Design review of a minibinder against the acetolactate synthase small subunit

The target is the acetolactate synthase small subunit from Actinomycetota.

Target sequence: MSRKPRTVKKSQPNYRTLVVTVDNKFGVLARVSGLFARRGVNIKSLAVAPTDKAEFSRITVDLDIELESVSLDQIIKQLDKLINVVEIRALDPDKSVERELMIVTVKAEASQRDELVDHLDKVGGKVLNIGTESMMLSLVETSSVIDDFESFLSNFGIVELQRTGRVALDSL

Starting binder sequence: GKRIRFFSITLRNGELTVFLIVRTDDGKLVLIPKKAKSKKEVEEFIEELEKEAKEYFGEEELEFAKGVLEFGKSLMSSSS

Here is the predicted structure of the unmutated complex.
Amino acid sequence: MSRKPRTVKKSQPNYRTLVVTVDNKFGVLARVSGLFARRGVNIKSLAVAPTDKAEFSRITVDLDIELESVSLDQIIKQLDKLINVVEIRALDPDKSVERELMIVTVKAEASQRDELVDHLDKVGGKVLNIGTESMMLSLVETSSVIDDFESFLSNFGIVELQRTGRVALDSL
Amino acid sequence: GKRIRFFSITLRNGELTVFLIVRTDDGKLVLIPKKAKSKKEVEEFIEELEKEAKEYFGEEELEFAKGVLEFGKSLMSSSS
Repeated sequence: MSRKPRTVKKSQPNYRTLVVTVDNKFGVLARVSGLFARRGVNIKSLAVAPTDKAEFSRITVDLDIELESVSLDQIIKQLDKLINVVEIRALDPDKSVERELMIVTVKAEASQRDELVDHLDKVGGKVLNIGTESMMLSLVETSSVIDDFESFLSNFGIVELQRTGRVALDSL
Repeated sequence: GKRIRFFSITLRNGELTVFLIVRTDDGKLVLIPKKAKSKKEVEEFIEELEKEAKEYFGEEELEFAKGVLEFGKSLMSSSS
């Protein structure tokens, strides 16, 4: 079974994350959605927070699939034409930092608690609360680590799960 | 003043997960989570926000929050 990465041949980064600075206006998100839909690209998550300048917000868009740089460049050019979009950055995964928060209630019998805590410690998460037959956990990590941890937790039974989606910045 | 500190939507398995953090007048942060399994449930959440607007939001912030939720609704499948 061959496991050769495709990105080695292309020497181009696989883009999953756009950071878009916008005026705080309603209509830009509808136009962004339409653009991605026309190109067959779905948005996995979107996280919005104000910047230090009151009139602007930063949107982190996590794409459901990775884009080739040529297709992404066309998308960026089209987004850049929107009246309320101030700046668009495609974050190179090798030159960026990203994190996501997960808060989860998982089924946990007393005999299972050590196993859960051991795995949680390996990924740097925290126990928030311990119930008779459940535990509440939190984890701030990359989306990939959170995806893997969620898969692990599914073996115990997830009672309730909340995830913020990815936020990201260019690395120093 | 602006009270929204963080607002995210995530589309997972056809469901929209909303994660909203608001700062209260006394400086505390309030988490308002929501999971919507259909476009109708997103519309219901928008109505809930409108009912609670004066407690958490000014008018401009409410309109922005509704815009984010309308965007999330547009990402959901219209079939099923």

Every structure and outcome here is a model's prediction, and none is a laboratory measurement.

Candidate 1. S8T and F19I alter the binder's first and second strands. Ser8 rests against the target's Ala47 and Thr164 and hydrogen-bonds to the Thr164 backbone, while Phe19 lies on target Leu101 and Thr164. Predicted affinity falls, and the model cannot place the binder reliably. Both new side chains branch close to the backbone and may fit poorly around Thr164, but either could be responsible.

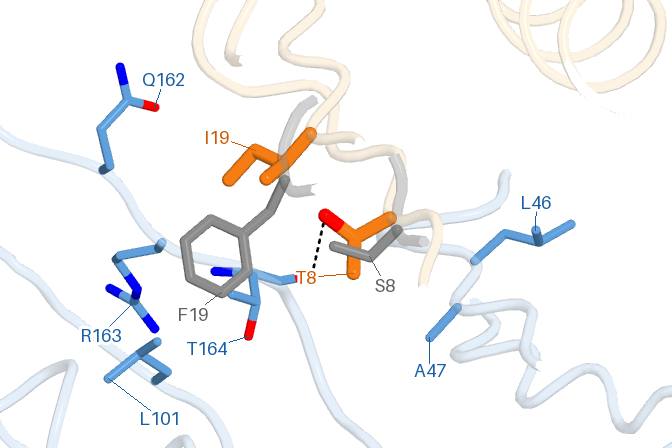
S8T and F19I near Ala47, Leu101 and Thr164, with old side chains gray, new ones orange and target residues blue. Here and below, any dashes link polar atoms that lie close in one sampled model; some don't hold up in repeat predictions, and the text doesn't count them.

Candidate 2. F7H changes a first-strand residue whose backbone pairs with target Val48, and T17M changes a second-strand residue that grazes target Gln162 and Arg163. The pair is predicted to impair binding and is dropped. No dependable pose emerges, so there are no contacts to explain the loss.

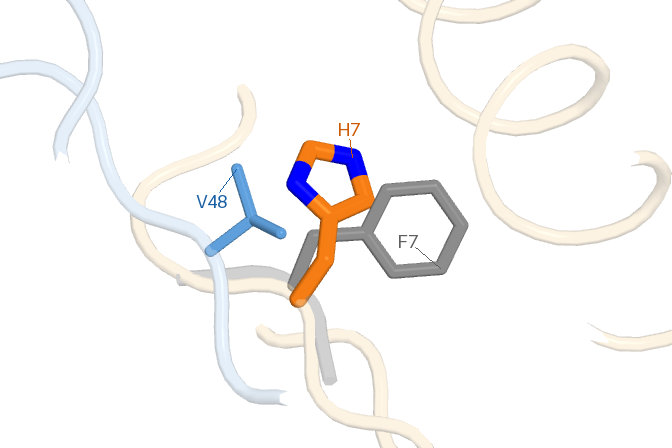
F7H beside the target's Val48.

Candidate 3. F6V shrinks a ring that covers target Ala47, Thr164 and Val167. K66R changes a residue in the binder's second helix that has no lasting target contact. Predicted affinity falls sharply, and the binding arrangement becomes uncertain. Losing the ring is the likelier cause, though it is not tested alone.

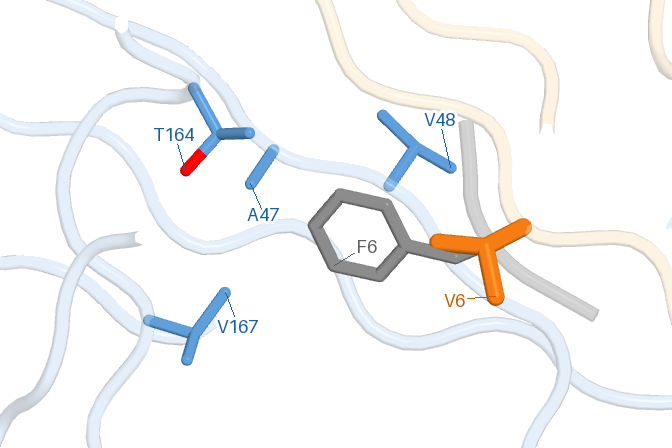
F6V with the target's Ala47, Val48, Thr164 and Val167.

Candidate 4. S78N replaces a serine near the end of the binder's second helix, with no regular partner on the target. Predicted affinity is essentially unchanged, and the parent sequence stands. Asparagine finds no partner either.

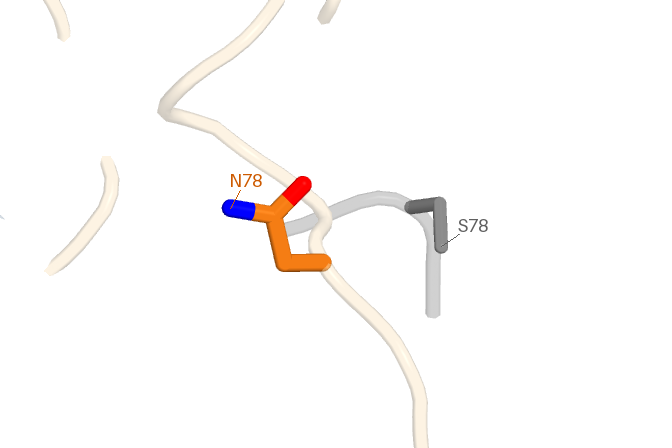
S78N, with the old binder overlaid on the new pose and no target residue near enough to draw.

Candidate 5. F6L replaces the ring over target Ala47, Thr164 and Val167, and P33N replaces a third-strand proline lying against target Gln162. This candidate is less likely to bind, by the model, which settles on no clear pose. Leucine may cover the patch less well than a flat ring, or losing proline may loosen the third strand.

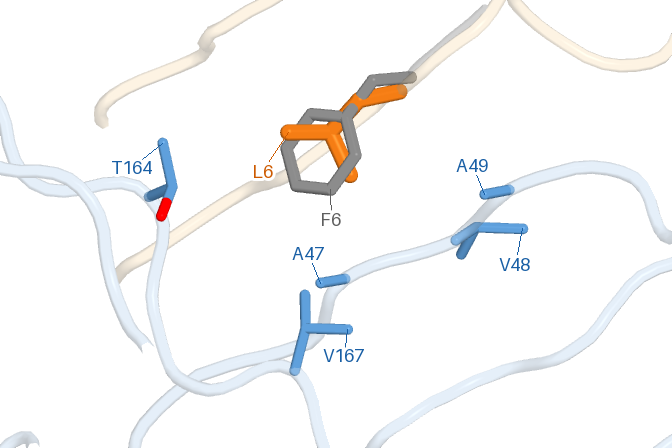
F6L with the target's Ala47, Thr164 and Val167.

Candidate 6. L11K alters a first-strand residue whose backbone hydrogen-bonds to that of target Lys44. The model expects about the same binding, so the parent sequence stays. Lysine keeps the bond, and binder Glu63 now meets target Phe26. The tolerance probably reflects a contact that needs only the backbone.

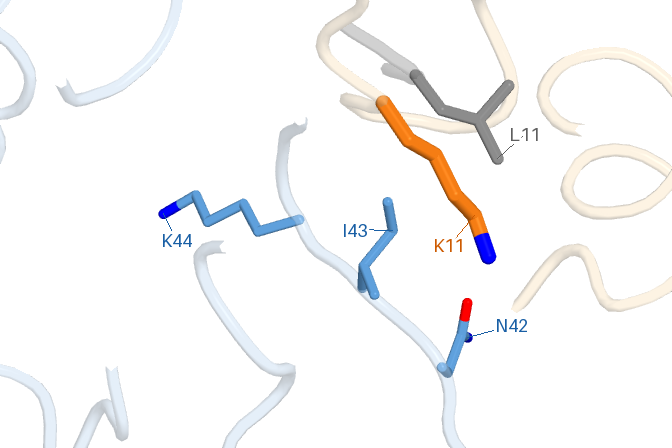
L11K beside the target's Asn42, Ile43 and Lys44.

Candidate 7. F7L, T17D and L75M come together. Phe7 pairs with the target's Val48 backbone, Thr17 brushes target Gln162 and Arg163, and Leu75, in the second helix, leans on target Ile43. Predicted affinity rises greatly, and this becomes the parent sequence. Leu7 and Met75 keep the old contacts, while Asp17 settles against Gln162 and hydrogen-bonds to the Arg163 backbone. Binder Thr10 also gains hydrogen bonds to the target backbone from Arg163 to Gly165. A closer fit along that stretch may explain the gain, but no single substitution can be credited.

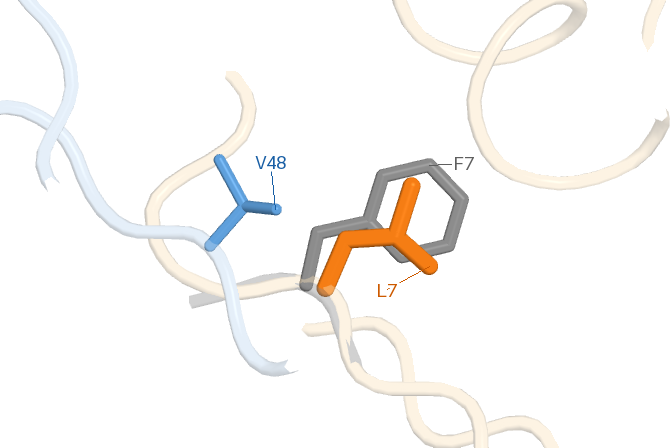
F7L beside the target's Val48.

Candidate 8. I9Y changes a first-strand residue that meets target Leu46 through both backbone and side chain. E63R and M75L change helix residues touching target Phe26 and Ile43, respectively. The combination is predicted to bind worse and is set aside. The new residues keep those contacts, but binder Thr10 loses its hydrogen bond to target Thr164, and binder Lys34 its bond to target Gln162. The bulkier tyrosine could be shifting the strands, though the effects cannot be separated.

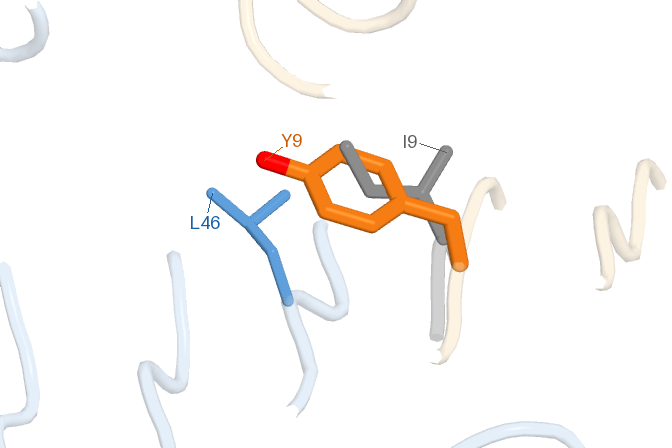
I9Y beside the target's Leu46.

Candidate 9. D17L removes the aspartate that touches target Gln162 and bonds to the Arg163 backbone. Predicted binding holds level, and Asp17 is retained. Leucine lies against both residues without the hydrogen bond. Binder Thr10 also loses its bond to target Thr164, and binder Phe19 its contact with target Ile103. Added packing may offset these losses, and the acid itself appears dispensable.

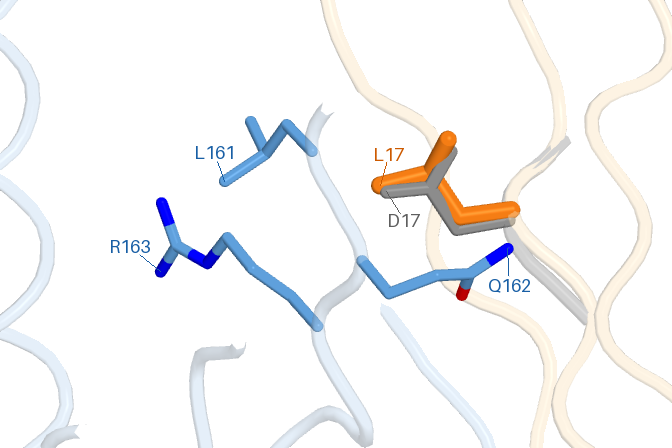
D17L with the target's Leu161, Gln162 and Arg163.

Candidate 10. L7W enlarges the residue paired with the target's Val48 backbone. There is no clear change in predicted affinity, so Leu7 stays. Tryptophan keeps the pairing and adds side-chain contact with Val48. Binder Phe71 and Met75 reach target Phe36 and Ser45, while binder Ser8 leaves target Ala47 and binder Ser74 loses a hydrogen bond to target Ser33. Gains and losses seem to cancel.

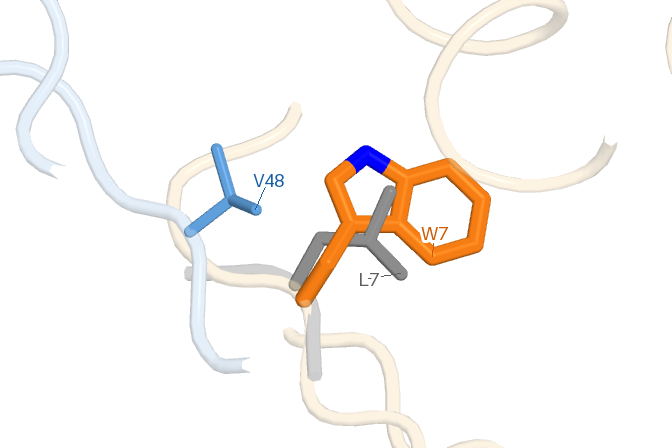
L7W beside the target's Val48.

Candidate 11. L7Y changes the same partner of target Val48, and M75K replaces the methionine on target Ile43. The candidate is predicted to bind much worse and is discarded. Tyr7 keeps the pairing and touches Val48, but Lys75 leaves Ile43 and only skims target Val41. Binder Phe71 loses target Val32, and binder Ser74 its bond to target Ser33. Since tryptophan is tolerated at position 7, a charge on the hydrophobic Ile43 patch is the stronger suspect.

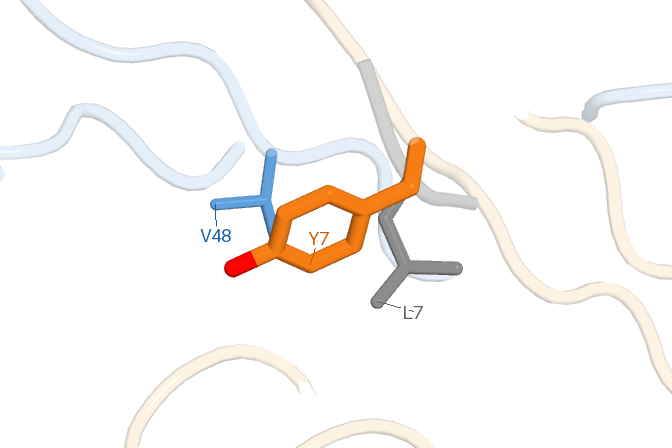
L7Y beside the target's Val48.

Candidate 12. T10F replaces a first-strand threonine that touches target Ser45 and hydrogen-bonds to the target backbone from Arg163 to Gly165. S78N again changes the serine with no regular contact. Together they are predicted to improve binding, and both enter the parent sequence. Phe10 gives up the hydrogen bonds but spreads across target Lys44, Ser45 and Arg163 to Gly165. Binder Lys2 gains a bond to the target's Ala54 backbone. Asn78 remains out of contact and made no difference alone, so the ring's broad coverage probably supplies the gain.

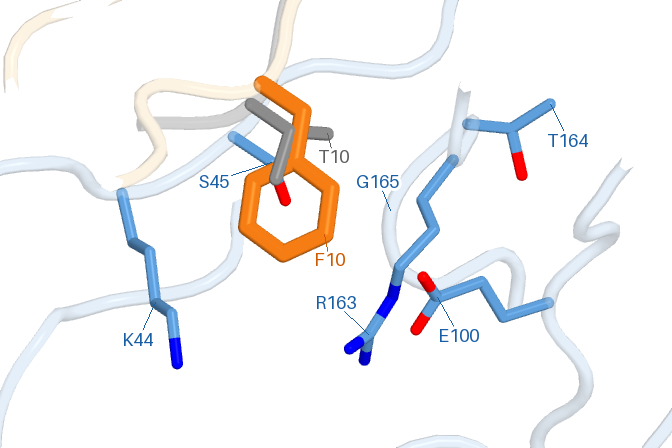
T10F with the target's Lys44, Ser45, Glu100, Arg163, Thr164 and Gly165.

Candidate 13. S74V changes a second-helix serine that has no persistent target contact in this parent sequence. By the model, the candidate is more likely to bind, and Val74 is carried forward. It lightly touches Ser33 and Ala37 on a target helix. A small nonpolar group may suit this edge, although such light contact does not fully explain the gain.

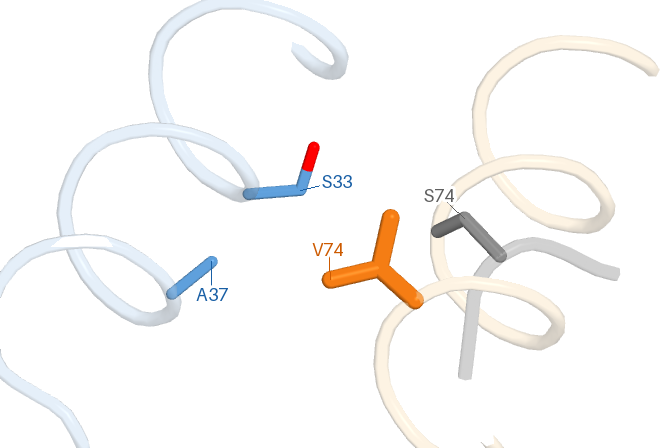
S74V beside the target's Ser33 and Ala37.

Candidate 14. F6K, K35L and E63V are combined. Phe6 covers target Ala47, Thr164 and Val167, third-strand Lys35 hydrogen-bonds to the target's Leu161 backbone, and Glu63 touches target Phe26. Predicted affinity falls steeply, and no trustworthy pose remains. Lysine seems ill suited to the largely nonpolar patch under position 6, but the other substitutions may contribute.

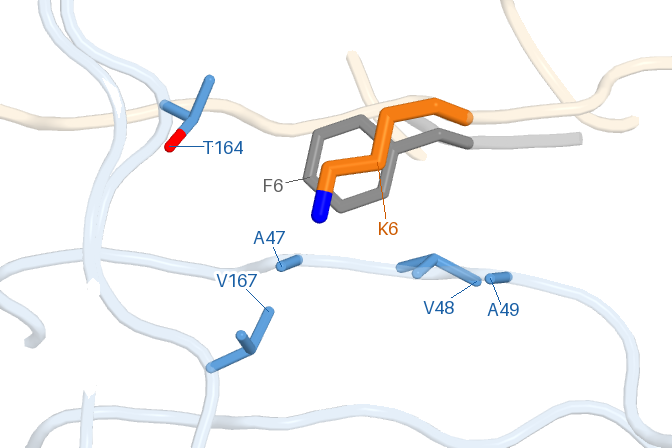
F6K with the target's Ala47, Thr164 and Val167.

Candidate 15. I9L changes the partner of target Leu46, L31I a third-strand residue in faint contact with target Ile103, and E70L a helix residue with no stable contact. The model predicts comparable binding, and none is adopted. Leu9 keeps the Leu46 contacts, while Ile31 and Leu70 make no steady ones. Binder Val68, Val74 and Met75 gain packing against target Val48, Ala37 and Ser45, respectively, perhaps balancing the loss of binder Ser8's bond to target Thr164.

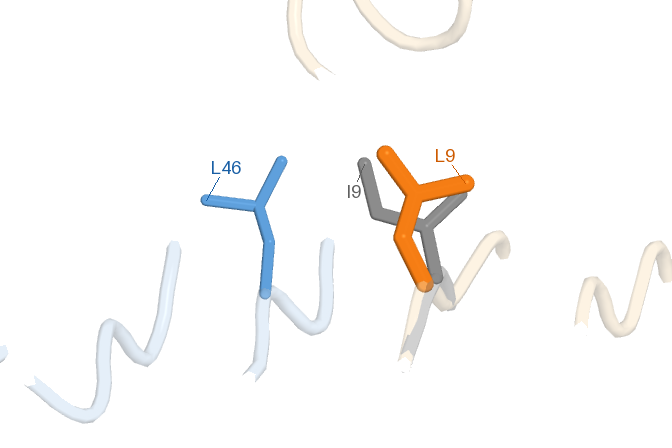
I9L beside the target's Leu46.

Candidate 16. S8H, P33T and F71Q are made together. Ser8 sits against target Ala47 and Thr164, and Pro33 against target Gln162. Phe71, in the second helix, contacts target Leu29, Val32, Ser33, Ile43 and Leu46. The set is predicted to impair binding severely, and the model cannot position it with confidence. Histidine may crowd the serine's site, and glutamine may leave a hydrophobic surface poorly covered, but their shares are unknown.

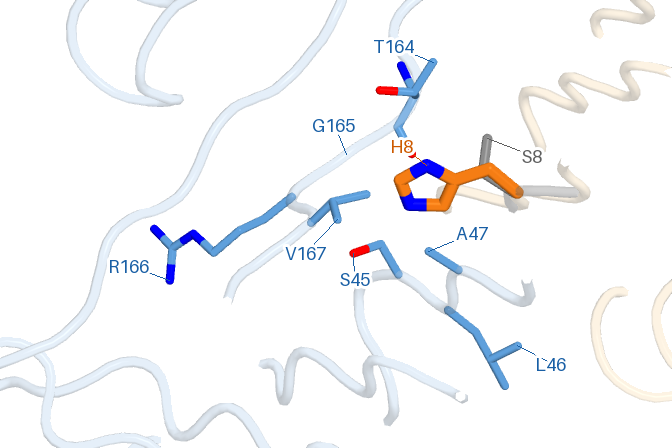
S8H with the target's Ser45 to Ala47 and Thr164 to Val167.

Candidate 17. K2A shortens a loop lysine that lies on target Pro50 and Ala54 and bonds to the Ala54 backbone. S8N enlarges the serine between target Ala47 and Thr164. Predicted affinity falls a long way, so neither is kept. Ala2 loses those contacts, and Asn8 keeps the hydrogen bond to Thr164 but no longer packs there. Binder Phe6, Phe10 and Pro33 lose target Thr164, Glu100 and Gln162, respectively, though binder Val68 gains target Val48. Both the lost loop contact and crowding at position 8 are plausible causes.

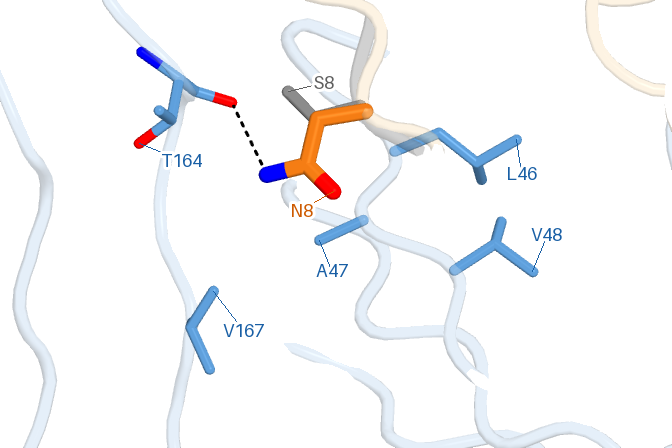
S8N with the target's Leu46, Ala47, Val48, Thr164 and Val167.

Candidate 18. F19W enlarges the ring resting on target Ile103, Gln162 and Thr164. Predicted affinity stays about where it was, and Phe19 remains. Tryptophan also reaches target Leu101 and Arg163, hydrogen-bonding to Gln162 and the Arg163 backbone. The site evidently has room, but the contacts do not explain why it brings no gain.

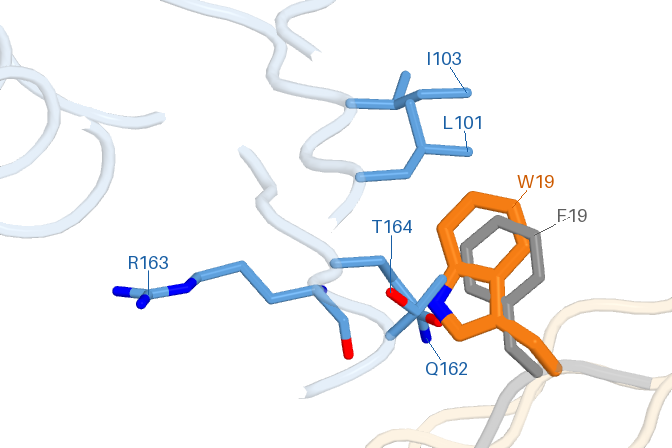
F19W with the target's Leu101, Ile103, Gln162, Arg163 and Thr164.

The best design is candidate 13, which carries F7L, T10F, T17D, S74V, L75M and S78N. It is predicted to bind far better than the start, with a confidently modelled interface.

Final binder sequence: GKRIRFLSIFLRNGELDVFLIVRTDDGKLVLIPKKAKSKKEVEEFIEELEKEAKEYFGEEELEFAKGVLEFGKVMMSNSS

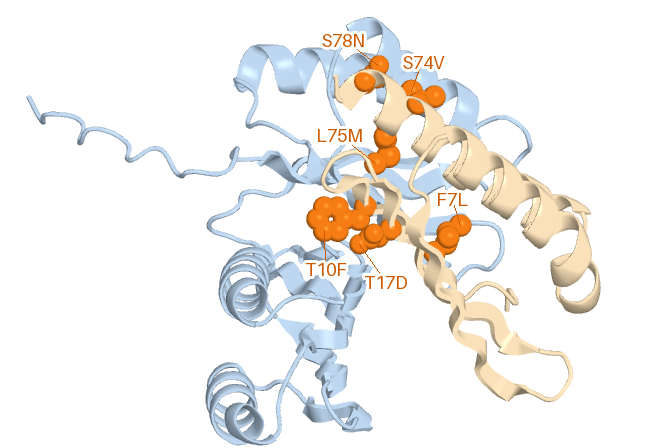
The final complex, with the target pale blue, the binder pale orange and side chains that differ from the start as orange spheres.

The predictions favor a binder strand paired with the target's Lys44, Leu46 and Val48 through the backbones of binder positions 11, 9 and 7. Positions 7 and 11 tolerate some variety in side chain, and position 9 appears to suit isoleucine or leucine. Between and beside them, the model favors phenylalanine at 6 and 10 and a small serine at 8, all meeting the target around Thr164. An aromatic residue at binder position 19 covers the same stretch, and position 17 accepts aspartate or leucine. Binder Lys2 holds the target's Ala54 loop and binder Arg12 forms a salt bridge with target Glu150, though neither is tested alone.

On the binder's second helix, the favored face is nonpolar: Phe64 and Val68 near target Leu29, Phe71 across target Leu29 to Leu46, Val74 by target Ala37, and Met75 on target Ile43. The predictions argue against removing the ring at 6, enlarging the residue at 8, or placing polar or charged side chains at 71 and 75, although each of these warnings rests on combined substitutions.